The target is uL23, a protein of the large ribosomal subunit, here from Bilateria; it binds ribosomal RNA near the exit of the tunnel through which new proteins emerge. The chain used, possibly one domain of the protein, reads: MDKCSNDSRIKDGMLDHYAIIKFPLTTVSAMKEIEDNNTLVFIVDVKANKHQIKQAVKKLYDIDVAKGNTLIRPDGEKKAYVRLAPDYDALDVANKIGII

The site combines a strand surface with neighboring helix and loop residues. L71, I72 and Y81 offer nonpolar or aromatic surface, K50, K67, K78 and K79 bring positive charge, and E33 on a helix supplies a negative one. N69 adds a polar group among the strands.

The binder is a 79-residue miniprotein, and it began as: PELEEILERIKDKIKEKYPDVRVEFALKEYKGRRFINVRLIDKNGKAVAFAYPYEDPEELYDDLLDIIETVLRIELGLD

The predicted pose of the binder on its target:
């Protein structure tokens, strides 16, 4: 997000991980998942698997992920549900990264 | 046979927790990739559908069950 202005050297490998995570969902239901199930919800690259998504979130937000799970919506977008490790509070993380 | 058993276990678990919900699975294969089409129908007849790409039955029970429960809460308002 804040890295759009410089440092082209980052492109050589780390941007592939960052490109996997398109954006977080901030819908009412996604907020409920944060509160009730310690889970962040993202729209991700359709080609990304669960492992790639878990690693991308870990690197992007410097957090531990307990479980990553996905589904494909009828419109063709892949939605990822990323449950954080018990040591992390999804609400705190959401505040920190600006979702809320 | 293993896939069908896993899907039946998921149906049983969902019926235990959400007795008014129907779960329908359809197995699809497209260009070598396997998908489970899932349709969830609540007591009012409201339905939600999605596709679940699967490659490894070893994790399927826990992962698909989790995503179904999540969709039930988010899309159908069930708890």
């Amino acid at each position: 997000m804040d890295k759009c202005s410089n440092d082209s050297r980052i492109k050589d490998g780390m941007l592939d991980h960052y490109a996997i995570i398109k954006f977080p969902l901030t819908t009412v239901s996604a907020m409920k998942e944060i509160e009730d199930n310690n889970t962040l919800v993202f729209i991700v690259d359709v080609k990304a698997n669960k492992h790639q998504i878990k690693q991308a979130v870990k690197k992007l937000y410097d957090i531990d992920v307990a479980k990553g799970n996905t589904l494909i919506r009828p419109d063709g977008e892949k939605k990822a549900y990323v449950r954080l490790a018990p040591d992390y509070d999804a609400l705190d993380v959401a505040n920190k990264i600006g979702i809320i | 046979p293993e896939l069908e058993e896993i899907l039946e276990r998921i149906k049983d678990k969902i019926k235990e927790k959400y007795p008014d919900v129907r779960v329908e699975f359809a197995l699809k294969e497209y260009k070598g990739r396997r998908f489970i089409n899932v349709r969830l129908i609540d007591k009012n007849g409201k339905a939600v559908a999605f596709a679940y790409p699967y490659e490894d039955p070893e994790e399927l029970y826990d992962d698909l069950l989790d995503i179904i429960e999540t969709v039930l809460r988010i899309e159908l308002g069930l708890d």

In its modelled complex, strand 3 of the binder lay along the target: F50 packed against the target's L71, A51 paired backbone to backbone with I72, and Y52 hydrogen-bonded to K50 and N69. Helix 2 supplied most of the rest. D63 formed salt bridges with K50 and K67, I67 sat against N69, L71 and Y81, T70 touched Y81, R73 paired with E33, and E75 paired with K79. No binding was measured for anything described here; the structures and the effects are all computed. Each step altered the best design so far, called the template.

The first step made two changes on helix 2, D63K and D66R. D63 held the salt bridges to the target's K50 and K67, and its backbone hydrogen-bonded to N69; D66 made only slight contact with K67 and N69. The pair was predicted to bind far worse, and the template stayed. Neither new side chain could be placed reliably. A likely reason is charge: two acids facing lysines had become two bases.

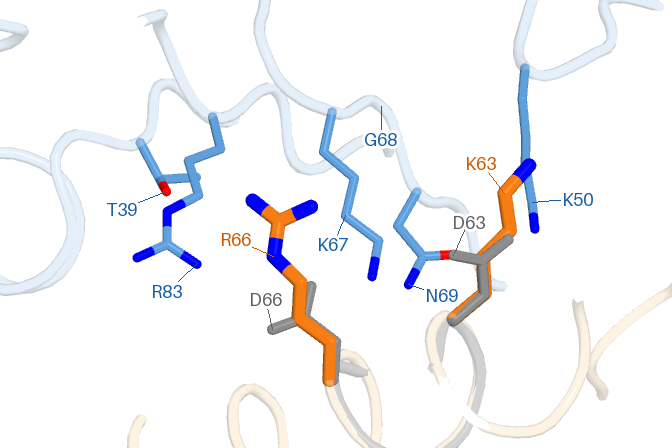
D63K and D66R, laid onto the earlier design's pose, with the old side chains in gray, the new ones in orange and target residues including K50, K67 and N69 in blue. Here and below, any dashes link polar atoms that lie close in one sampled model; the discussion ignores those that don't recur across predictions.

The next step joined A49P on strand 3 with I74V on helix 2. A49 lightly touched the target's P74, while I74 rested on S29, E33 and Y81. The predicted effect was positive, and both changes entered the template. P49 now packed against P74, and V74 kept S29 and E33 but gave up Y81. The fuller contact at P74 may have helped, but the two changes were never separated.

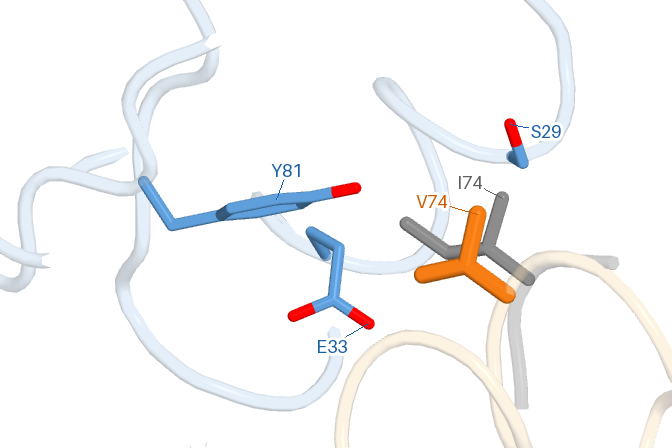
The I74V change beside the target's S29, E33 and Y81.

F50L and R73K came next. F50 covered the target's L71, and R73 formed the salt bridge with E33. Together they were predicted to destabilize the complex severely, so neither was kept. L50 made only faint contact with L71 and I72, K73 merely grazed N37, and D66 lost a hydrogen bond to N69. Leucine is smaller than phenylalanine and lacks its aromatic ring, which may explain part of the loss; the missing salt bridge may explain another.

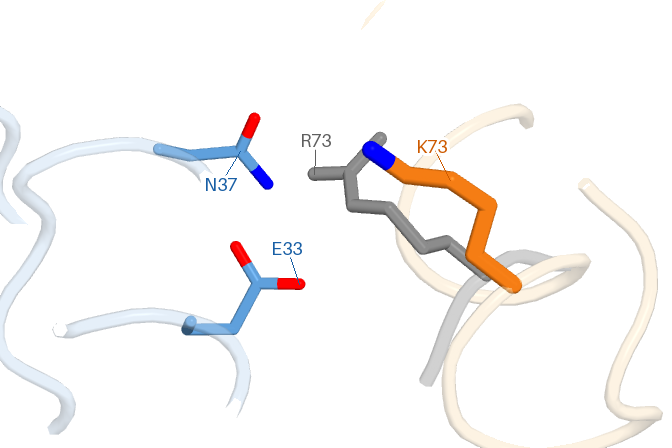
The R73K change near the target's E33 and N37.

A51F tested a large aromatic side chain in the middle of strand 3, where A51 paired with the target's I72 through backbone alone. The design scored level with the template, which was retained. F51 kept the backbone pairing and added side-chain contact with I72, yet this extra nonpolar contact brought no predicted gain.

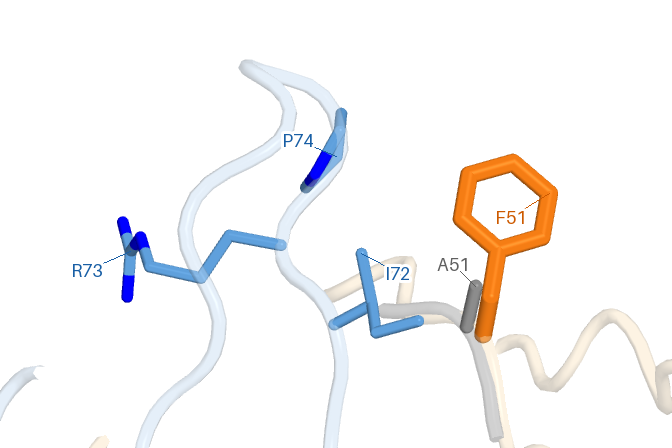
The A51F change beside the target's I72, R73 and P74.

D63N replaced the acid that bridged the target's K50 and K67 with a neutral side chain of similar size. It was predicted to bind worse and was dropped. N63 still hydrogen-bonded to K67, and its backbone still reached N69, but both salt bridges were gone. D66 also lost its hydrogen bond to N69, and I67 its contact with T70. Since shape barely changed, the lost negative charge is the likeliest cause.

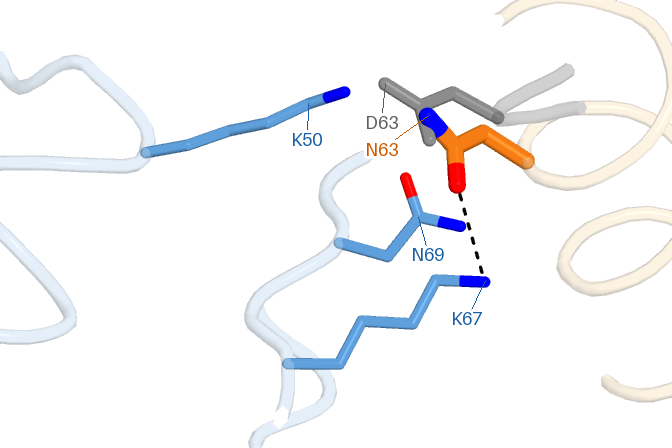
The D63N change among the target's K50, K67 and N69.

Y52L and R73H were tried together. In the template Y52 hydrogen-bonded to the target's K50, and R73 held E33. The pair was expected to hurt binding, and the template stood. L52 only brushed T70, while H73 moved against K32 and no longer paired with E33. The binder's E59 gained a salt bridge with K50, but D63 lost its backbone hydrogen bond to N69. Trading polar and charged partnerships for weaker contacts probably cost more than E59 returned.

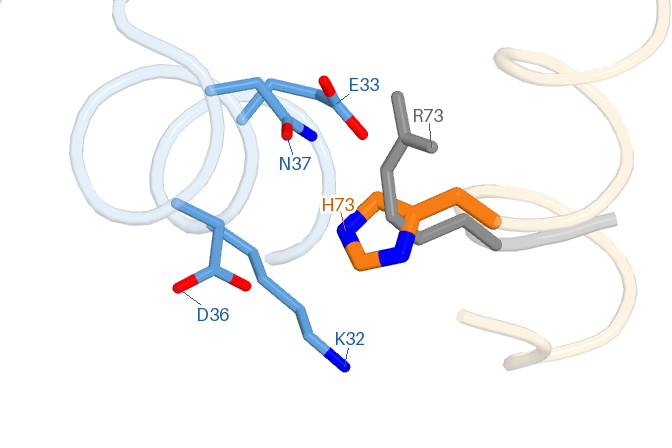
The R73H change near the target's K32, E33, D36 and N37.

D62T was combined with R73E. D62 lay at the edge of the interface, lightly touching the target's K67, and R73 again paired with E33. The variant scored below the template and was set aside. T62 kept the same light touch, whereas E73 made no lasting contact; D66 lost N69, and I67 lost T70. An acid facing E33 would be expected to repel it, though D62T may have contributed.

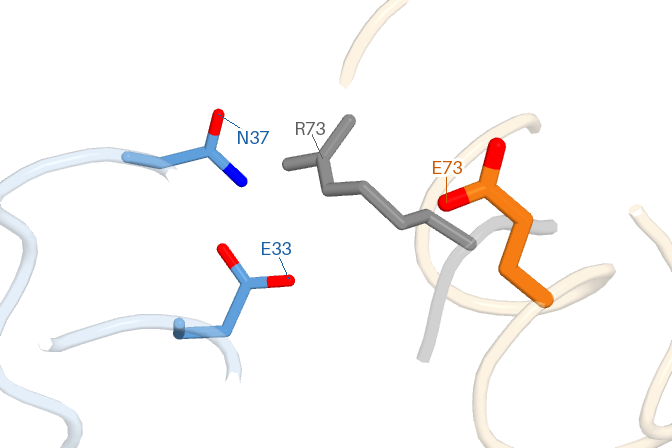
The R73E change near the target's E33 and N37.

T70Q lengthened a helix 2 side chain that sat against the target's Y81. This single change was predicted to weaken binding, and it was not adopted. Q70 stayed on Y81 and gained a hydrogen bond to E33, and D79 formed a salt bridge with K32, while D66 let go of N69. The longer side chain may have fitted less well, since added contacts did not rescue it.

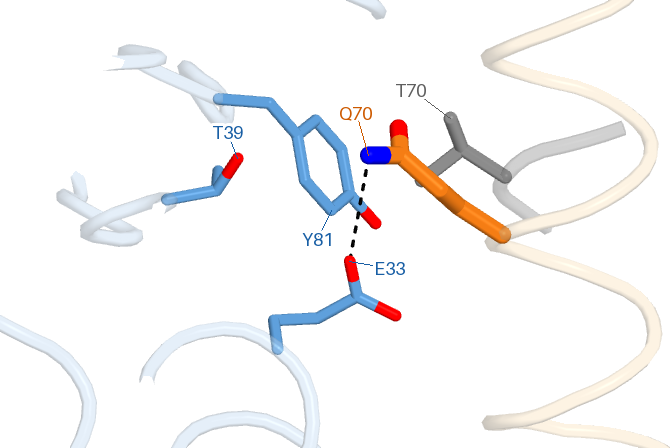
The T70Q change beside the target's E33, T39 and Y81.

V71A and D79Q followed. V71, on helix 2, scarcely met the target's L71, and D79, at the chain's end, had no steady partner. The design was predicted to bind better, and both changes joined the template. Neither A71 nor Q79 made a lasting contact with the target, so the contacts do not explain the gain, nor can it be assigned to one change.

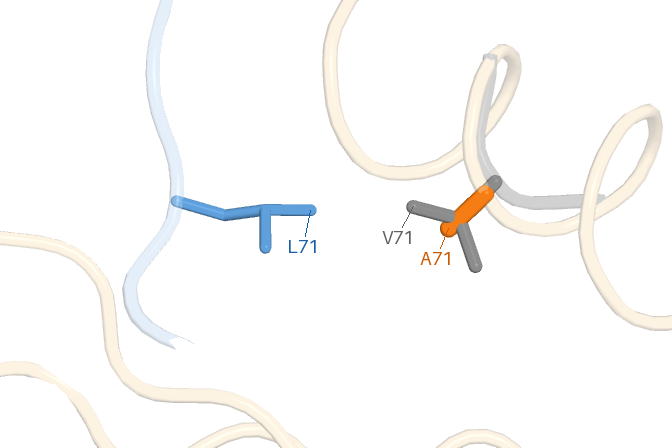
The V71A change near the target's L71.

T70A shortened the side chain that T70Q had lengthened, again where it met the target's Y81. The predicted effect was strongly negative, and T70 remained in the template. A70 still touched Y81. D66 gained a salt bridge with K67 and V74 a backbone hydrogen bond to S29, but P53 lost I72 and D66 lost N69. Alanine is smaller and has no hydroxyl group, so it may have filled the spot less well.

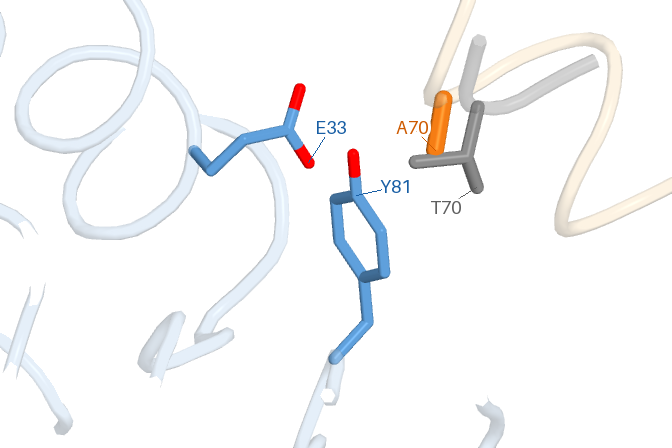
The T70A change beside the target's E33 and Y81.

D66F and R73A altered two charged positions on helix 2. D66 hydrogen-bonded to the target's N69 and formed a salt bridge with R83; R73 paired with E33. The combination was predicted to destabilize the complex greatly, and the template was unchanged. F66 lay against N69 and R83, and A73 hardly met E33. D63 gained side-chain contact with N69 but lost its backbone hydrogen bond there, and Y52 lost K50 and N69. Removing two charges that had opposite partners is a plausible cause, shared between the changes.

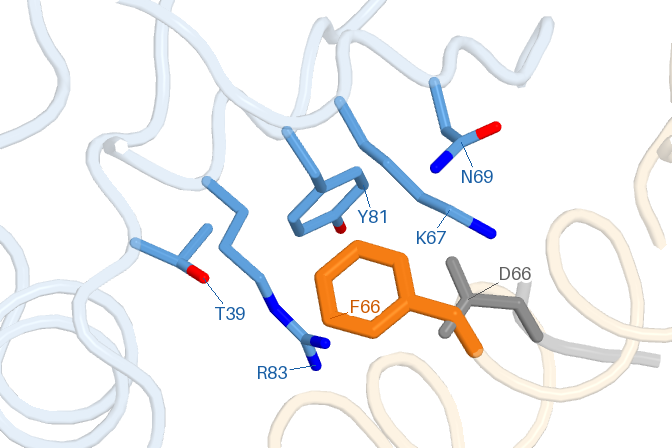
The D66F change among the target's T39, K67, N69, Y81 and R83.

Y52D put a short acid in place of the tyrosine that hydrogen-bonded to the target's K50 and N69. This single change was predicted to improve binding, and it was carried forward. D52 itself only skimmed T70. The new contacts came from E55, which packed against N49 and K50 and hydrogen-bonded to K50's backbone. Added negative charge near a lysine-bearing surface may also have helped.

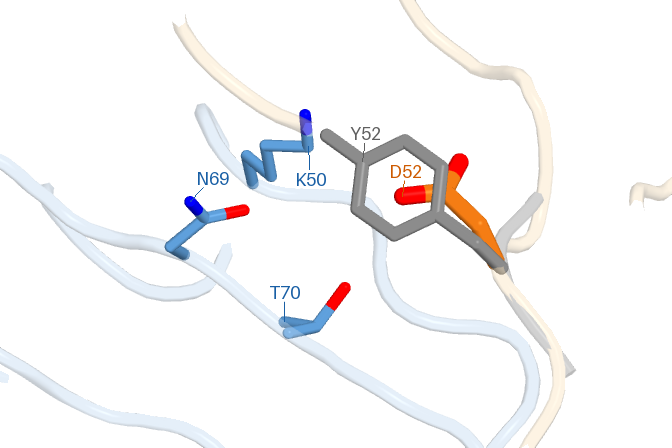
The Y52D change near the target's K50, N69 and T70.

A51F returned, now with T70Q. A51 still paired with the target's I72 through its backbone, and T70 still sat on Y81. The pair scored far below the template and was rejected. F51 kept the pairing and covered I72; Q70 held Y81 and hydrogen-bonded to N69. D66 gained a salt bridge with K67 but lost its packing there, and D63 lost its backbone hydrogen bond to N69. A51F alone had been neutral in an earlier template, so suspicion fell on T70Q, without proof from this pair.

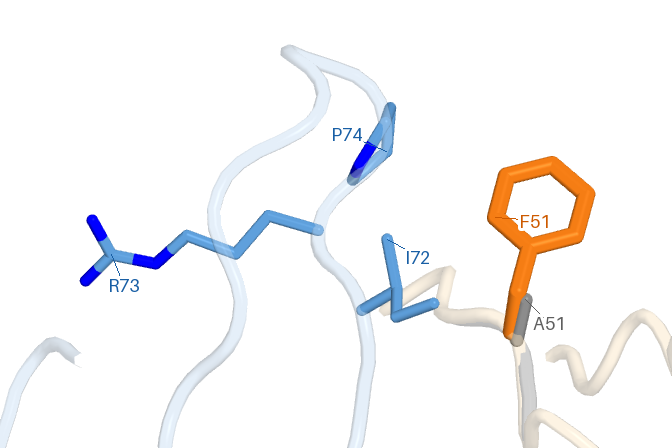
The A51F change beside the target's I72, R73 and P74.

E2M on helix 1 and L72I on helix 2 changed residues without steady contact with the target. The predicted effect was negligible, and the template was kept. M2 and I72 of the binder made no steady contact either, which fits the flat result.

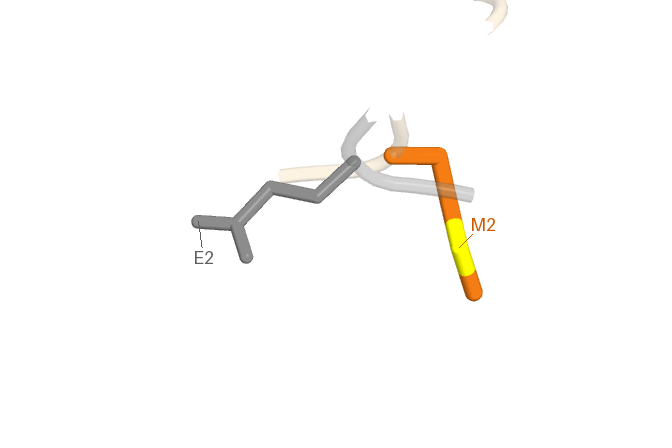
The E2M change, with no target residue close enough to be drawn.

F50R and P53E changed both strand 3 and the loop after it. F50 packed against the target's L71, while P53 lightly touched T70, I72 and K78. The pair was expected to hurt binding badly, and neither change was retained. Neither new side chain settled into a reliable position. Placing a charged arginine against nonpolar L71 is a likely part of the problem, but P53E was not tested alone.

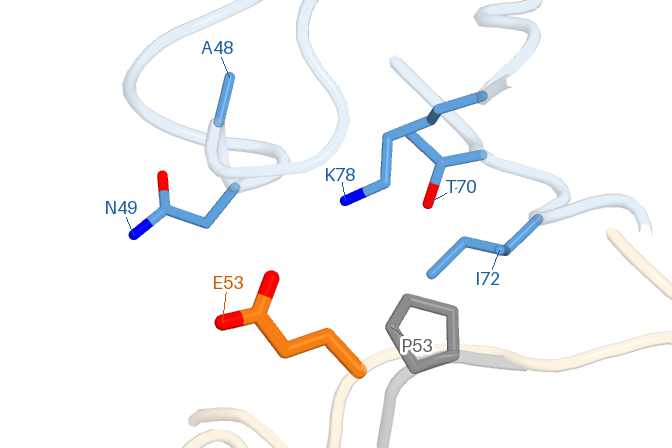
The P53E change near the target's A48, N49, T70, I72 and K78.

T70Q was then tested by itself in the current template, where T70 met the target's Y81. It was predicted to bind far worse, and T70 stayed. Q70 kept Y81 and gained a hydrogen bond to N69. D66 gained a salt bridge with K67 but lost its packing there, V74 gained a backbone hydrogen bond to S29, E55 lost its packing on K50, and D63 lost its backbone hydrogen bond to N69. As before, a longer side chain seemed a poor fit despite its new partner.

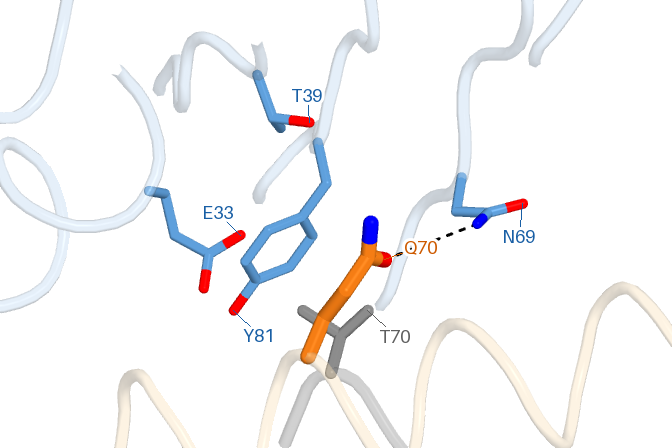
The T70Q change beside the target's E33, T39, N69 and Y81.

The best design was therefore the template that already carried A49P, I74V, V71A, D79Q and Y52D, predicted to bind far better than the starting one: PELEEILERIKDKIKEKYPDVRVEFALKEYKGRRFINVRLIDKNGKAVPFADPYEDPEELYDDLLDIIETALRVELGLQ

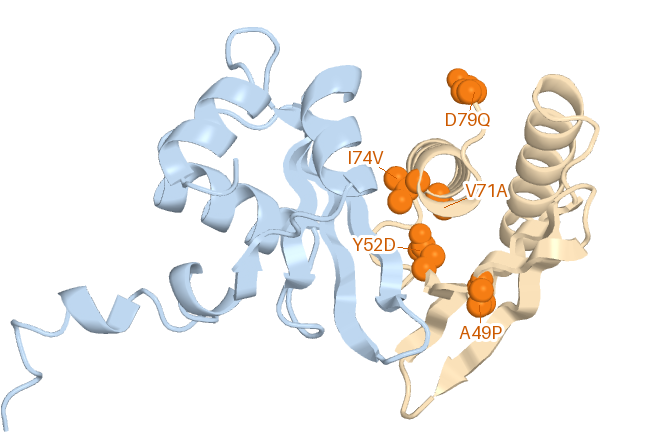
The whole final complex, with the target in pale blue, the binder in pale orange and the side chains that differ from the start as orange spheres.

For this target, the predictions favored a binder that matched nonpolar surface with nonpolar side chains and lysines with acids. Position 50 called for a large aromatic residue over L71; leucine and arginine both fared badly there, though always alongside another change. Position 51 needed its backbone pairing with I72, and a larger side chain added nothing. Position 63 called for aspartate, since even asparagine was predicted to be worse. An acid at 66 also looked favorable, but its replacements were never tested alone.

Position 70 favored threonine: alanine and glutamine both lost ground, even while touching Y81. At 73, arginine opposite E33 outdid lysine, histidine, glutamate and alanine, although each came with a second change. Aspartate suited 52, E55 engaged K50 and K78, and E75 paired with K79. Proline at 49 and valine at 74 arrived together, so their separate worth remains open, as does that of V71A and D79Q. The choices to avoid were bases facing the lysines, an acid facing E33, and the assumption that one more contact brings a better predicted result.